The starting design is a helical minibinder of 83 residues, set against a largely loop-built surface of an F-box domain-containing protein from asterids. Its first helix supplies most of the interface, with support from the second and fourth. All structures and outcomes here are predictions, with no measurements behind them.

Target sequence: MDYFFTSDDLSPTSPGDACRSSPISRRFKSAAESDTIWERFLPSDYEQIILRSVSPVVSATKKDLYFRLCNSPILLDGGNLSFSLEKETGKKCYMIPARELIIIWGDTPRYWTWTSHPNSRFLEVAELRDVCWLDIKGKMGTQMLSQKTTYASYLVFKMAEKYYGLDAAKAYVRLVREVDENEARDKAIIVCLKSKGQHFGRLPKERKDGWMEIEIGEFFNDEGDAGEVEMCLIEIKDLHWKSGLIVEGMELRPKETR

Starting binder sequence: MSGDLKLVTALQLFMELKRLKKEGVSENSDEYKEVKKEYNEVMDELKKNNEALYLMVSFYVASGGKKAEEIFLELFNDYRKRQ

A model of the two together, with the target as the first chain:
């Protein structure tokens, strides 16, 4: 802890103070003012969030903490959630690992394989072996998200060397208390998960870490009191075989739209 | 396991049995018998807990899966909307 005083305690208030001020006293005042300012940019609950971190989060200043959380996501709750800050706004970002998603038959080895991947922050990712019914859901409490914020949800994935049946899938996002599942499915978008060939619907983008991402929906988080948000990717149309999807997780990030 | 999940699991297992036969896997093999056992268990649960879903799967299976697919999916979607 480098902070010893509040900014008020460090302010020179008289001409005599300037003559007696040491370089050390002025450094403490400057550091205190910087920490006060940067703490306002952190989420109000950042201390509770950091306490959930798998590894200790150590920083010399609040400015260093802010940029560390922007640049290096931390793992929470034993590795069951990833947290970071959006750099320009300080709003919360989360990534739900595949292990915490609701994947139909996710624990059936004939249909899904769980393996490590060197470019993943998570212990395991899910690889689709072969199914006719693809159904992947993620859920998160809206109280965990930043208020007054439009969020975009993304599937973070790769394609195996051999894949098929993933030309098009339906994706949607809903606030569970406000929109029922049938209504959300009627407004679902079409996403294209394959990287080559004919493309229909929304297309994926490559991330800097080599994973692909595709936006599956948006929602507005007003007060964080709407219960859960549900994010879904489904392909259940005509029951064709699907294989080769590798899921890292689902990510929620603020989107700069008003 | 919910009724929706049991129904789609039965369909998935049927499609596996169909593919194993197409690939020449013997019905007496351990591989085929294991999938068949799982299929029968799910169908038994459907019959006990939701005869309507059991009959929908049985109709689809009896048709060989292909010609009744549009009718089956329409009935399944109506069922899901009522849940």
């Amino acid at each position: 802890m480098d902070y010893f005083f509040t900014s008020d305690d460090l302010s020179p208030t008289s001409p005599g103070d300037a003559c007696r001020s040491s370089p050390i006293s002025r450094r403490f005042k400057s550091a205190a003012e910087s920490d006060t300012i940067w703490e306002r940019f952190l989420p109000s609950d950042y201390e509770q969030i950091i306490l959930r971190s798998v590894s200790p989060v150590v920083s010399a200043t609040k400015k260093d903490l802010y940029f560390r959380l922007c640049n290096s996501p931390i793992l929470l709750d034993g590795g069951n959630l990833s947290f970071s800050l959006e750099k320009e706004t300080g709003k919360k970002c989360y990534m739900i690992p595949a292990r915490e998603l609701i994947i139909i038959w996710g624990d059936t080895p004939r249909y899904w394989t769980w393996t490590s991947h060197p470019n993943s922050r998570f212990l395991e990712v899910a690889e689709l072996r072969d199914v006719c019914w693809l159904d992947i859901k993620g859920k998160m409490g809206t109280q965990m998200l930043s208020q007054k914020t439009t969020y975009a949800s993304y599937l973070v994935f790769k394609m195996a060397e051999k894949y098929y049946g993933l030309d098009a899938a339906k994706a949607y996002v809903r606030l569970v208390r406000e929109v029922d599942e049938n209504e959300a499915r009627d407004k679902a978008i079409i996403v294209c998960l394959k990287s080559k060939g004919q493309h229909f619907g929304r297309l994926p983008k490559e991330r800097k870490d080599g994973w692909m991402e595709i936006e599956i929906g948006e929602f507005f988080n007003d007060e964080g009191d709407a219960g859960e948000v549900e994010m879904c990717l489904i392909e259940i149309k005509d029951l064709h075989w699907k294989s080769g999807l590798i899921v890292e997780g689902m990510e929620l990030r603020p989107k700069e739209t008003r | 396991m919910s009724g929706d999940l049991k129904l789609v699991t039965a369909l998935q297992l049927f499609m596996e049995l169909k593919r194993l036969k197409k690939e020449g896997v013997s019905e007496n093999s351990d591989e085929y018998k294991e999938v068949k056992k799982e299929y029968n268990e799910v169908m038994d649960e459907l019959k006990k807990n939701n005869e309507a879903l059991y009959l929908m799967v049985s109709f689809y299976v009896a048709s060989g899966g292909k010609k009744a697919e549009e009718i089956f999916l329409e009935l399944f979607n109506d069922y899901r909307k009522r849940q």

Along helix 1, binder Leu5, Val8, Thr9, Gln12 and Met15 cover a patch that includes target Ile104, Trp105, Tyr111, Cys132 and Trp133. Binder Glu16 and Glu38 pair with target Arg110, and binder Arg19 with target Asp130. From helix 4, Phe76 leans on target Trp133 and Glu69 lies against target Asp238. Each round modifies the reference, the best design up to that point, and is judged against it.

Round 1 makes p.Met15Gln in helix 1, where the methionine rests against target Cys132. The variant is predicted to bind worse and is set aside. Its placement is too uncertain to assign new contacts, but a polar amide may be a poorer neighbour for cysteine than a nonpolar thioether.

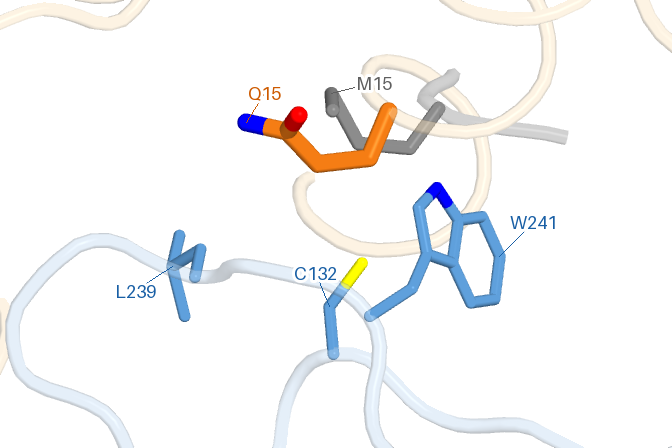
The p.Met15Gln site, with the old side chain gray, the new one orange, and target Cys132, Leu239 and Trp241 blue. In every panel, a dashed line is a polar contact in that particular model; the text follows the consensus of the predictions, so the two can differ.

Round 2 tests p.Gln12Ile. This helix 1 glutamine nestles among target Trp105, Tyr111, Val131 and Cys132 and hydrogen-bonds to the Cys132 backbone. Predicted affinity falls sharply, and no reliable bound arrangement emerges. Isoleucine is shorter, branches near the backbone and has no amide, so it probably loses both the fit and the hydrogen bond.

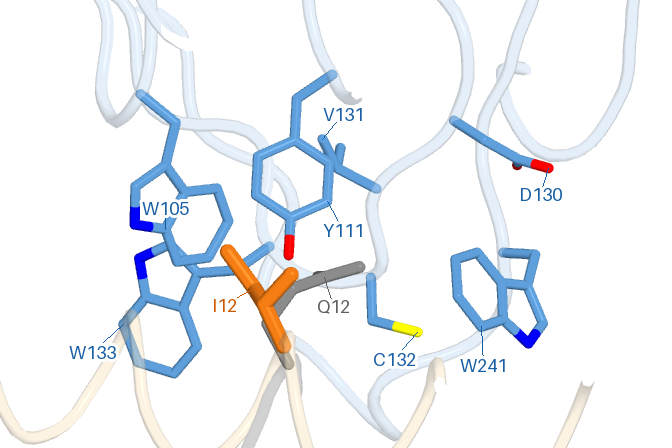
The p.Gln12Ile variant laid onto the earlier pose, among target Trp105, Tyr111, Val131, Cys132 and Trp241.

Round 3 introduces p.Arg19Lys in helix 1, where arginine forms a salt bridge with target Asp130 and lies against target Trp241. The ranking is about level, so the reference stands. Lysine keeps both interactions, suggesting that either long, positive side chain serves.

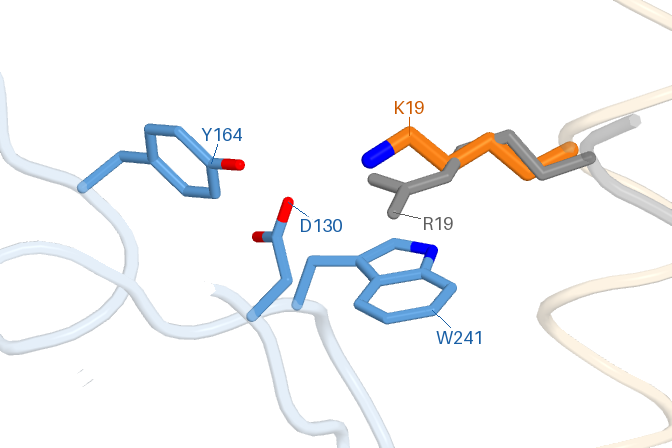
The p.Arg19Lys site with target Asp130, Tyr164 and Trp241.

Round 4 applies p.Val8Lys to a helix 1 valine touching target Trp105 and Trp133. The variant ranks better and becomes the reference. Lysine retains both tryptophans, reaches target Ile104 and forms a salt bridge with target Asp135. In this setting, its hydrocarbon stem seems to replace valine while its charged tip finds a partner.

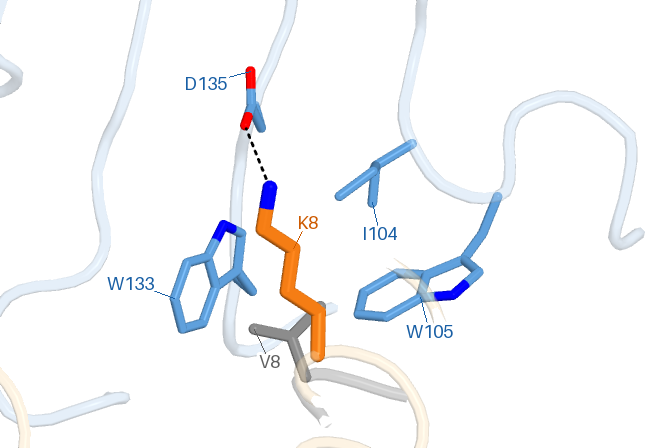
The p.Val8Lys site with target Ile104, Trp105, Trp133 and Asp135.

Round 5 turns to helix 4 with p.Arg80Lys. The arginine pairs with target Glu181 but sits near the similarly charged target Arg185. Predicted affinity is essentially unchanged, and arginine stays. Lysine keeps the salt bridge and now approaches target Lys137, apparently trading one repulsion for another.

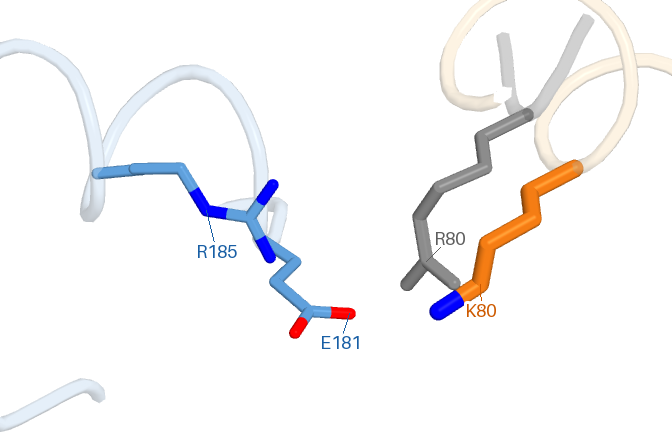
The p.Arg80Lys site with target Glu181 and Arg185.

Round 6 makes p.Thr9Glu in helix 1, where threonine both touches and hydrogen-bonds to target Trp105. The variant is predicted to bind far worse. It cannot be placed with confidence; a plausible cause is the exchange of a compact hydroxyl-bearing group for a longer, charged one that is costly to strip of water beside an aromatic ring.

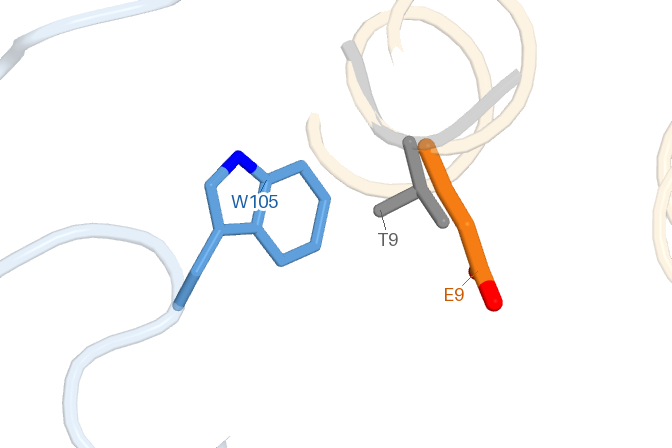
The p.Thr9Glu site with target Trp105.

Round 7 combines p.Glu74Lys + p.Arg80Lys in helix 4. Glu74 has no persistent target contact, while Arg80 lies by target Glu181 and Arg185. Predicted affinity rises, and both substitutions enter the reference. Lys74 also lacks a regular partner, Lys80 only grazes target Asn182, and binder Asn77 gains a hydrogen bond to target Arg185. Since p.Arg80Lys alone makes little difference, the gain appears to need p.Glu74Lys, by itself or in combination, though no direct contact explains why.

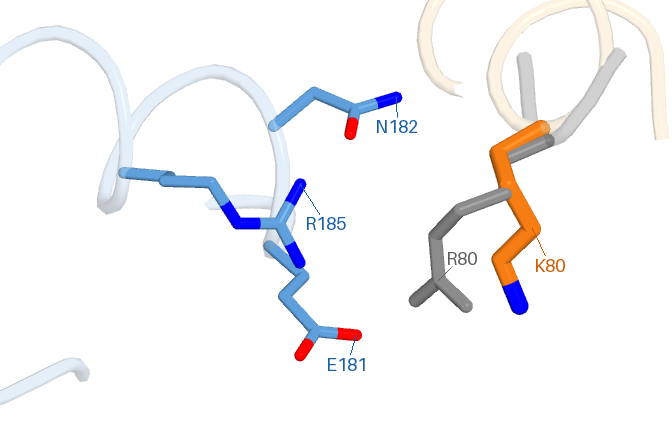
The p.Arg80Lys half of the pair, with target Glu181, Asn182 and Arg185.

Round 8 tries p.Tyr60Trp in helix 3, where tyrosine meets target Leu239. The variant ranks about the same and is not kept. Tryptophan meets the same leucine, and although contacts shift at binder Met15, Ala68 and Glu69, the larger ring seems to offer no net advantage.

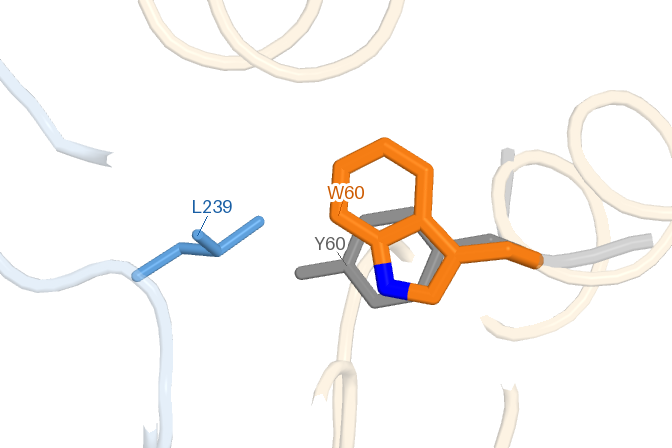
The p.Tyr60Trp site with target Leu239.

Round 9 introduces p.Glu69Phe in helix 4, where the glutamate lies against another acid, target Asp238. The variant is predicted to bind far better and becomes the reference. Phenylalanine contacts target Trp133, Lys237, Asp238 and Leu239, and binder Met15 also reaches that leucine. The substitution probably both relieves charge repulsion and buries nonpolar surface.

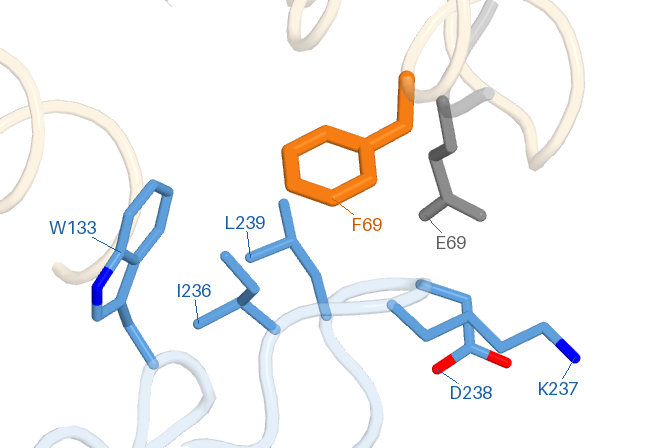
The p.Glu69Phe site with target Trp133, Ile236, Lys237, Asp238 and Leu239.

Round 10 makes p.Phe69Gln, replacing the ring that spans target Trp133 and the Lys237 to Leu239 loop. Predicted affinity falls steeply, so phenylalanine stays. Glutamine touches target Asp238 and hydrogen-bonds to its backbone, but the ring's other contacts vanish, and binder Leu73 parts from target Trp133. Simply being uncharged appears insufficient here; hydrophobic bulk likely matters.

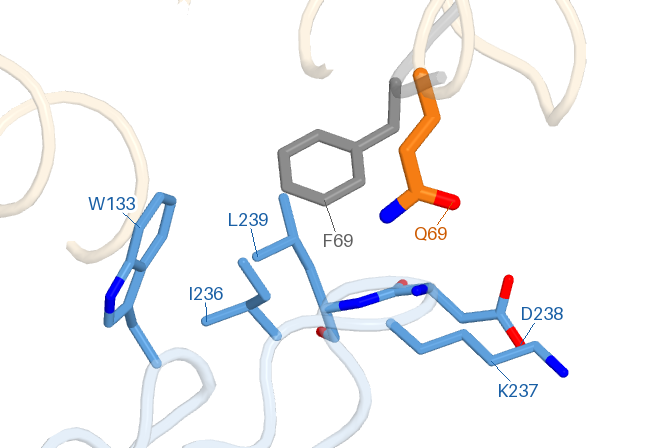
The p.Phe69Gln site with target Trp133 and the Ile236 to Leu239 loop.

Round 11 joins p.Thr9Tyr + p.Gln12Val. Thr9 hydrogen-bonds to target Trp105, while Gln12 reaches the target Cys132 backbone past Trp105, Tyr111, Val131 and Trp241. The pair ranks far worse. Both new side chains touch target Trp105 and Tyr111, but neither hydrogen bond survives, and binder Phe69 and Leu73 lose contacts too. The missing polar bonds are a likely cause, although the cost cannot be divided between the substitutions.

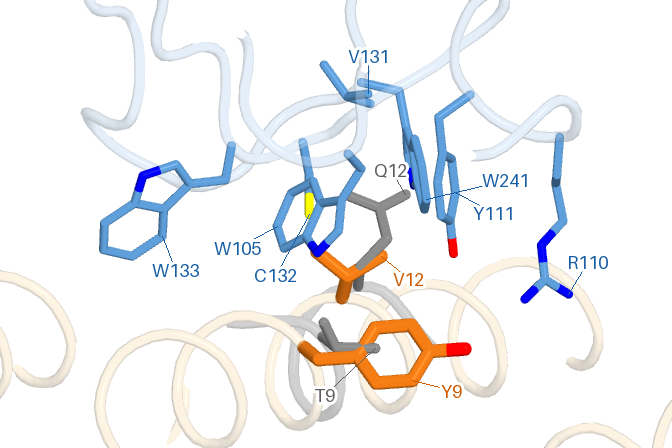
The p.Thr9Tyr + p.Gln12Val sites with target Trp105, Tyr111, Val131, Cys132 and Trp241.

Round 12 pairs p.Lys8Met + p.Phe69Met. Lys8 now lies against target Ile104, Trp105 and Trp133, and Phe69 against target Trp133 and the Lys237 to Leu239 loop. Predicted affinity holds roughly steady, leaving the reference in place. Met8 keeps the lysine's neighbours, whereas Met69 retains only target Lys237 and Leu239. New contacts from binder Leu11, Leu73 and Asn77 may compensate, although Leu73 leaves target Trp133. Opposing effects of the two substitutions could also cancel.

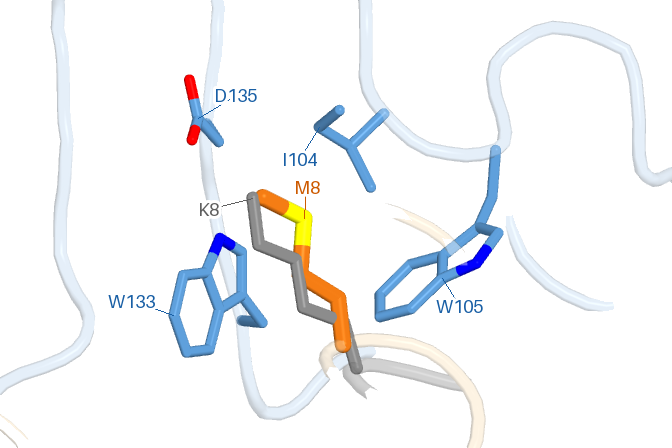
The p.Lys8Met half of the pair, with target Ile104, Trp105, Trp133 and Asp135.

Round 13 tests p.Thr9Met at the threonine hydrogen-bonded to target Trp105. The substitution is expected to hurt and is dropped. Methionine touches the ring without that bond, and binder Leu5 and Lys8 lose contacts nearby, although Gln12 gains some. As with glutamate and tyrosine, a larger side chain seems a poor replacement for the small hydroxyl-bearing one.

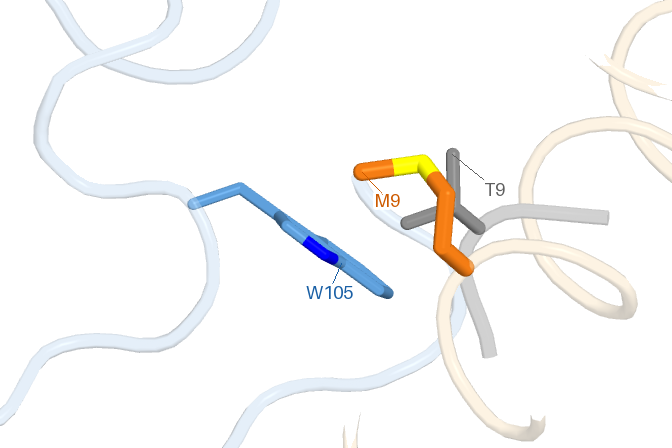
The p.Thr9Met site with target Trp105.

Round 14 applies p.Lys8Val to the lysine lying along target Ile104, Trp105 and Trp133. The variant ranks better, so the starting valine returns to the reference. It contacts both tryptophans, while binder Leu5 loses touch with target Trp105. The contacts do not fully explain this reversal of round 4. By this stage, however, lysine no longer shows its salt bridge to target Asp135, and without it a compact nonpolar group may be preferable.

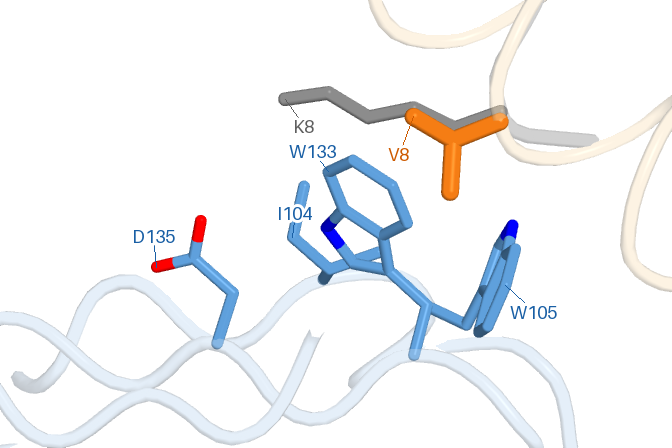
The p.Lys8Val site with target Ile104, Trp105, Trp133 and Asp135.

Round 15 makes p.Glu38Arg in helix 2, where glutamate forms a salt bridge with target Arg110. The ranking hardly moves, and glutamate stays. Arginine finds no lasting partner on the target. The lost bridge appears dispensable, perhaps because binder Glu16 also pairs with Arg110.

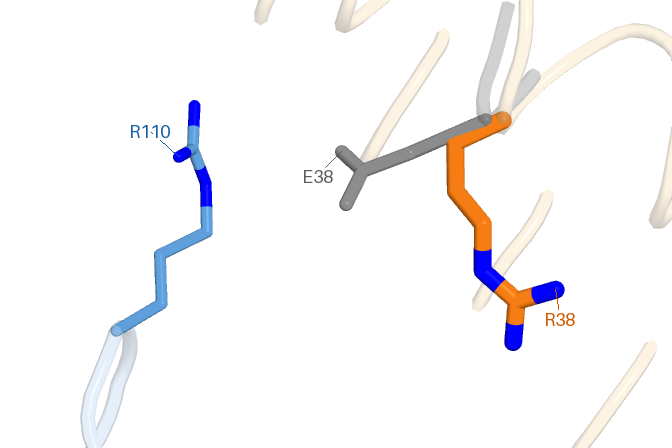
The p.Glu38Arg site with target Arg110.

The best design overall is the reference from round 14, which differs from the start by p.Glu69Phe + p.Glu74Lys + p.Arg80Lys. It is predicted to bind far better than the starting design, and its interface is modelled with confidence.

Final binder sequence: MSGDLKLVTALQLFMELKRLKKEGVSENSDEYKEVKKEYNEVMDELKKNNEALYLMVSFYVASGGKKAFEIFLKLFNDYKKRQ

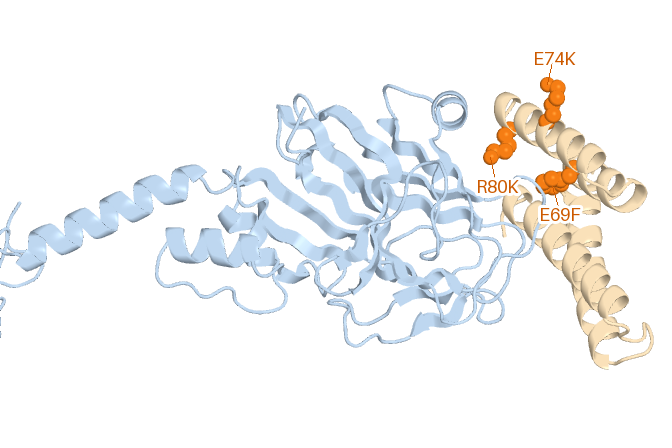
The whole final complex, with the target pale blue, the binder pale orange and the side chains that differ from the start as orange spheres.

The predictions favor a binder whose first helix brings well-fitted polar groups to the target's aromatic loops: Thr9 for target Trp105 and Gln12 for the target Cys132 backbone. Around them, they favor nonpolar Met15 and, in the final setting, compact Val8 against target Trp105 and Trp133. Position 19 accepts arginine or lysine opposite target Asp130. Binder Glu16 and Phe76 also sit in the interface, but their contributions are untested.

On helix 4, the predictions favor a large hydrophobic side chain at position 69, with phenylalanine best supported, along with lysines at 74 and 80 taken together. Positions 38 and 60 tolerate the alternatives tried. The choices to avoid are glutamate or glutamine at 69, larger or charged residues at 9, branched nonpolar residues at 12 and a polar amide at 15.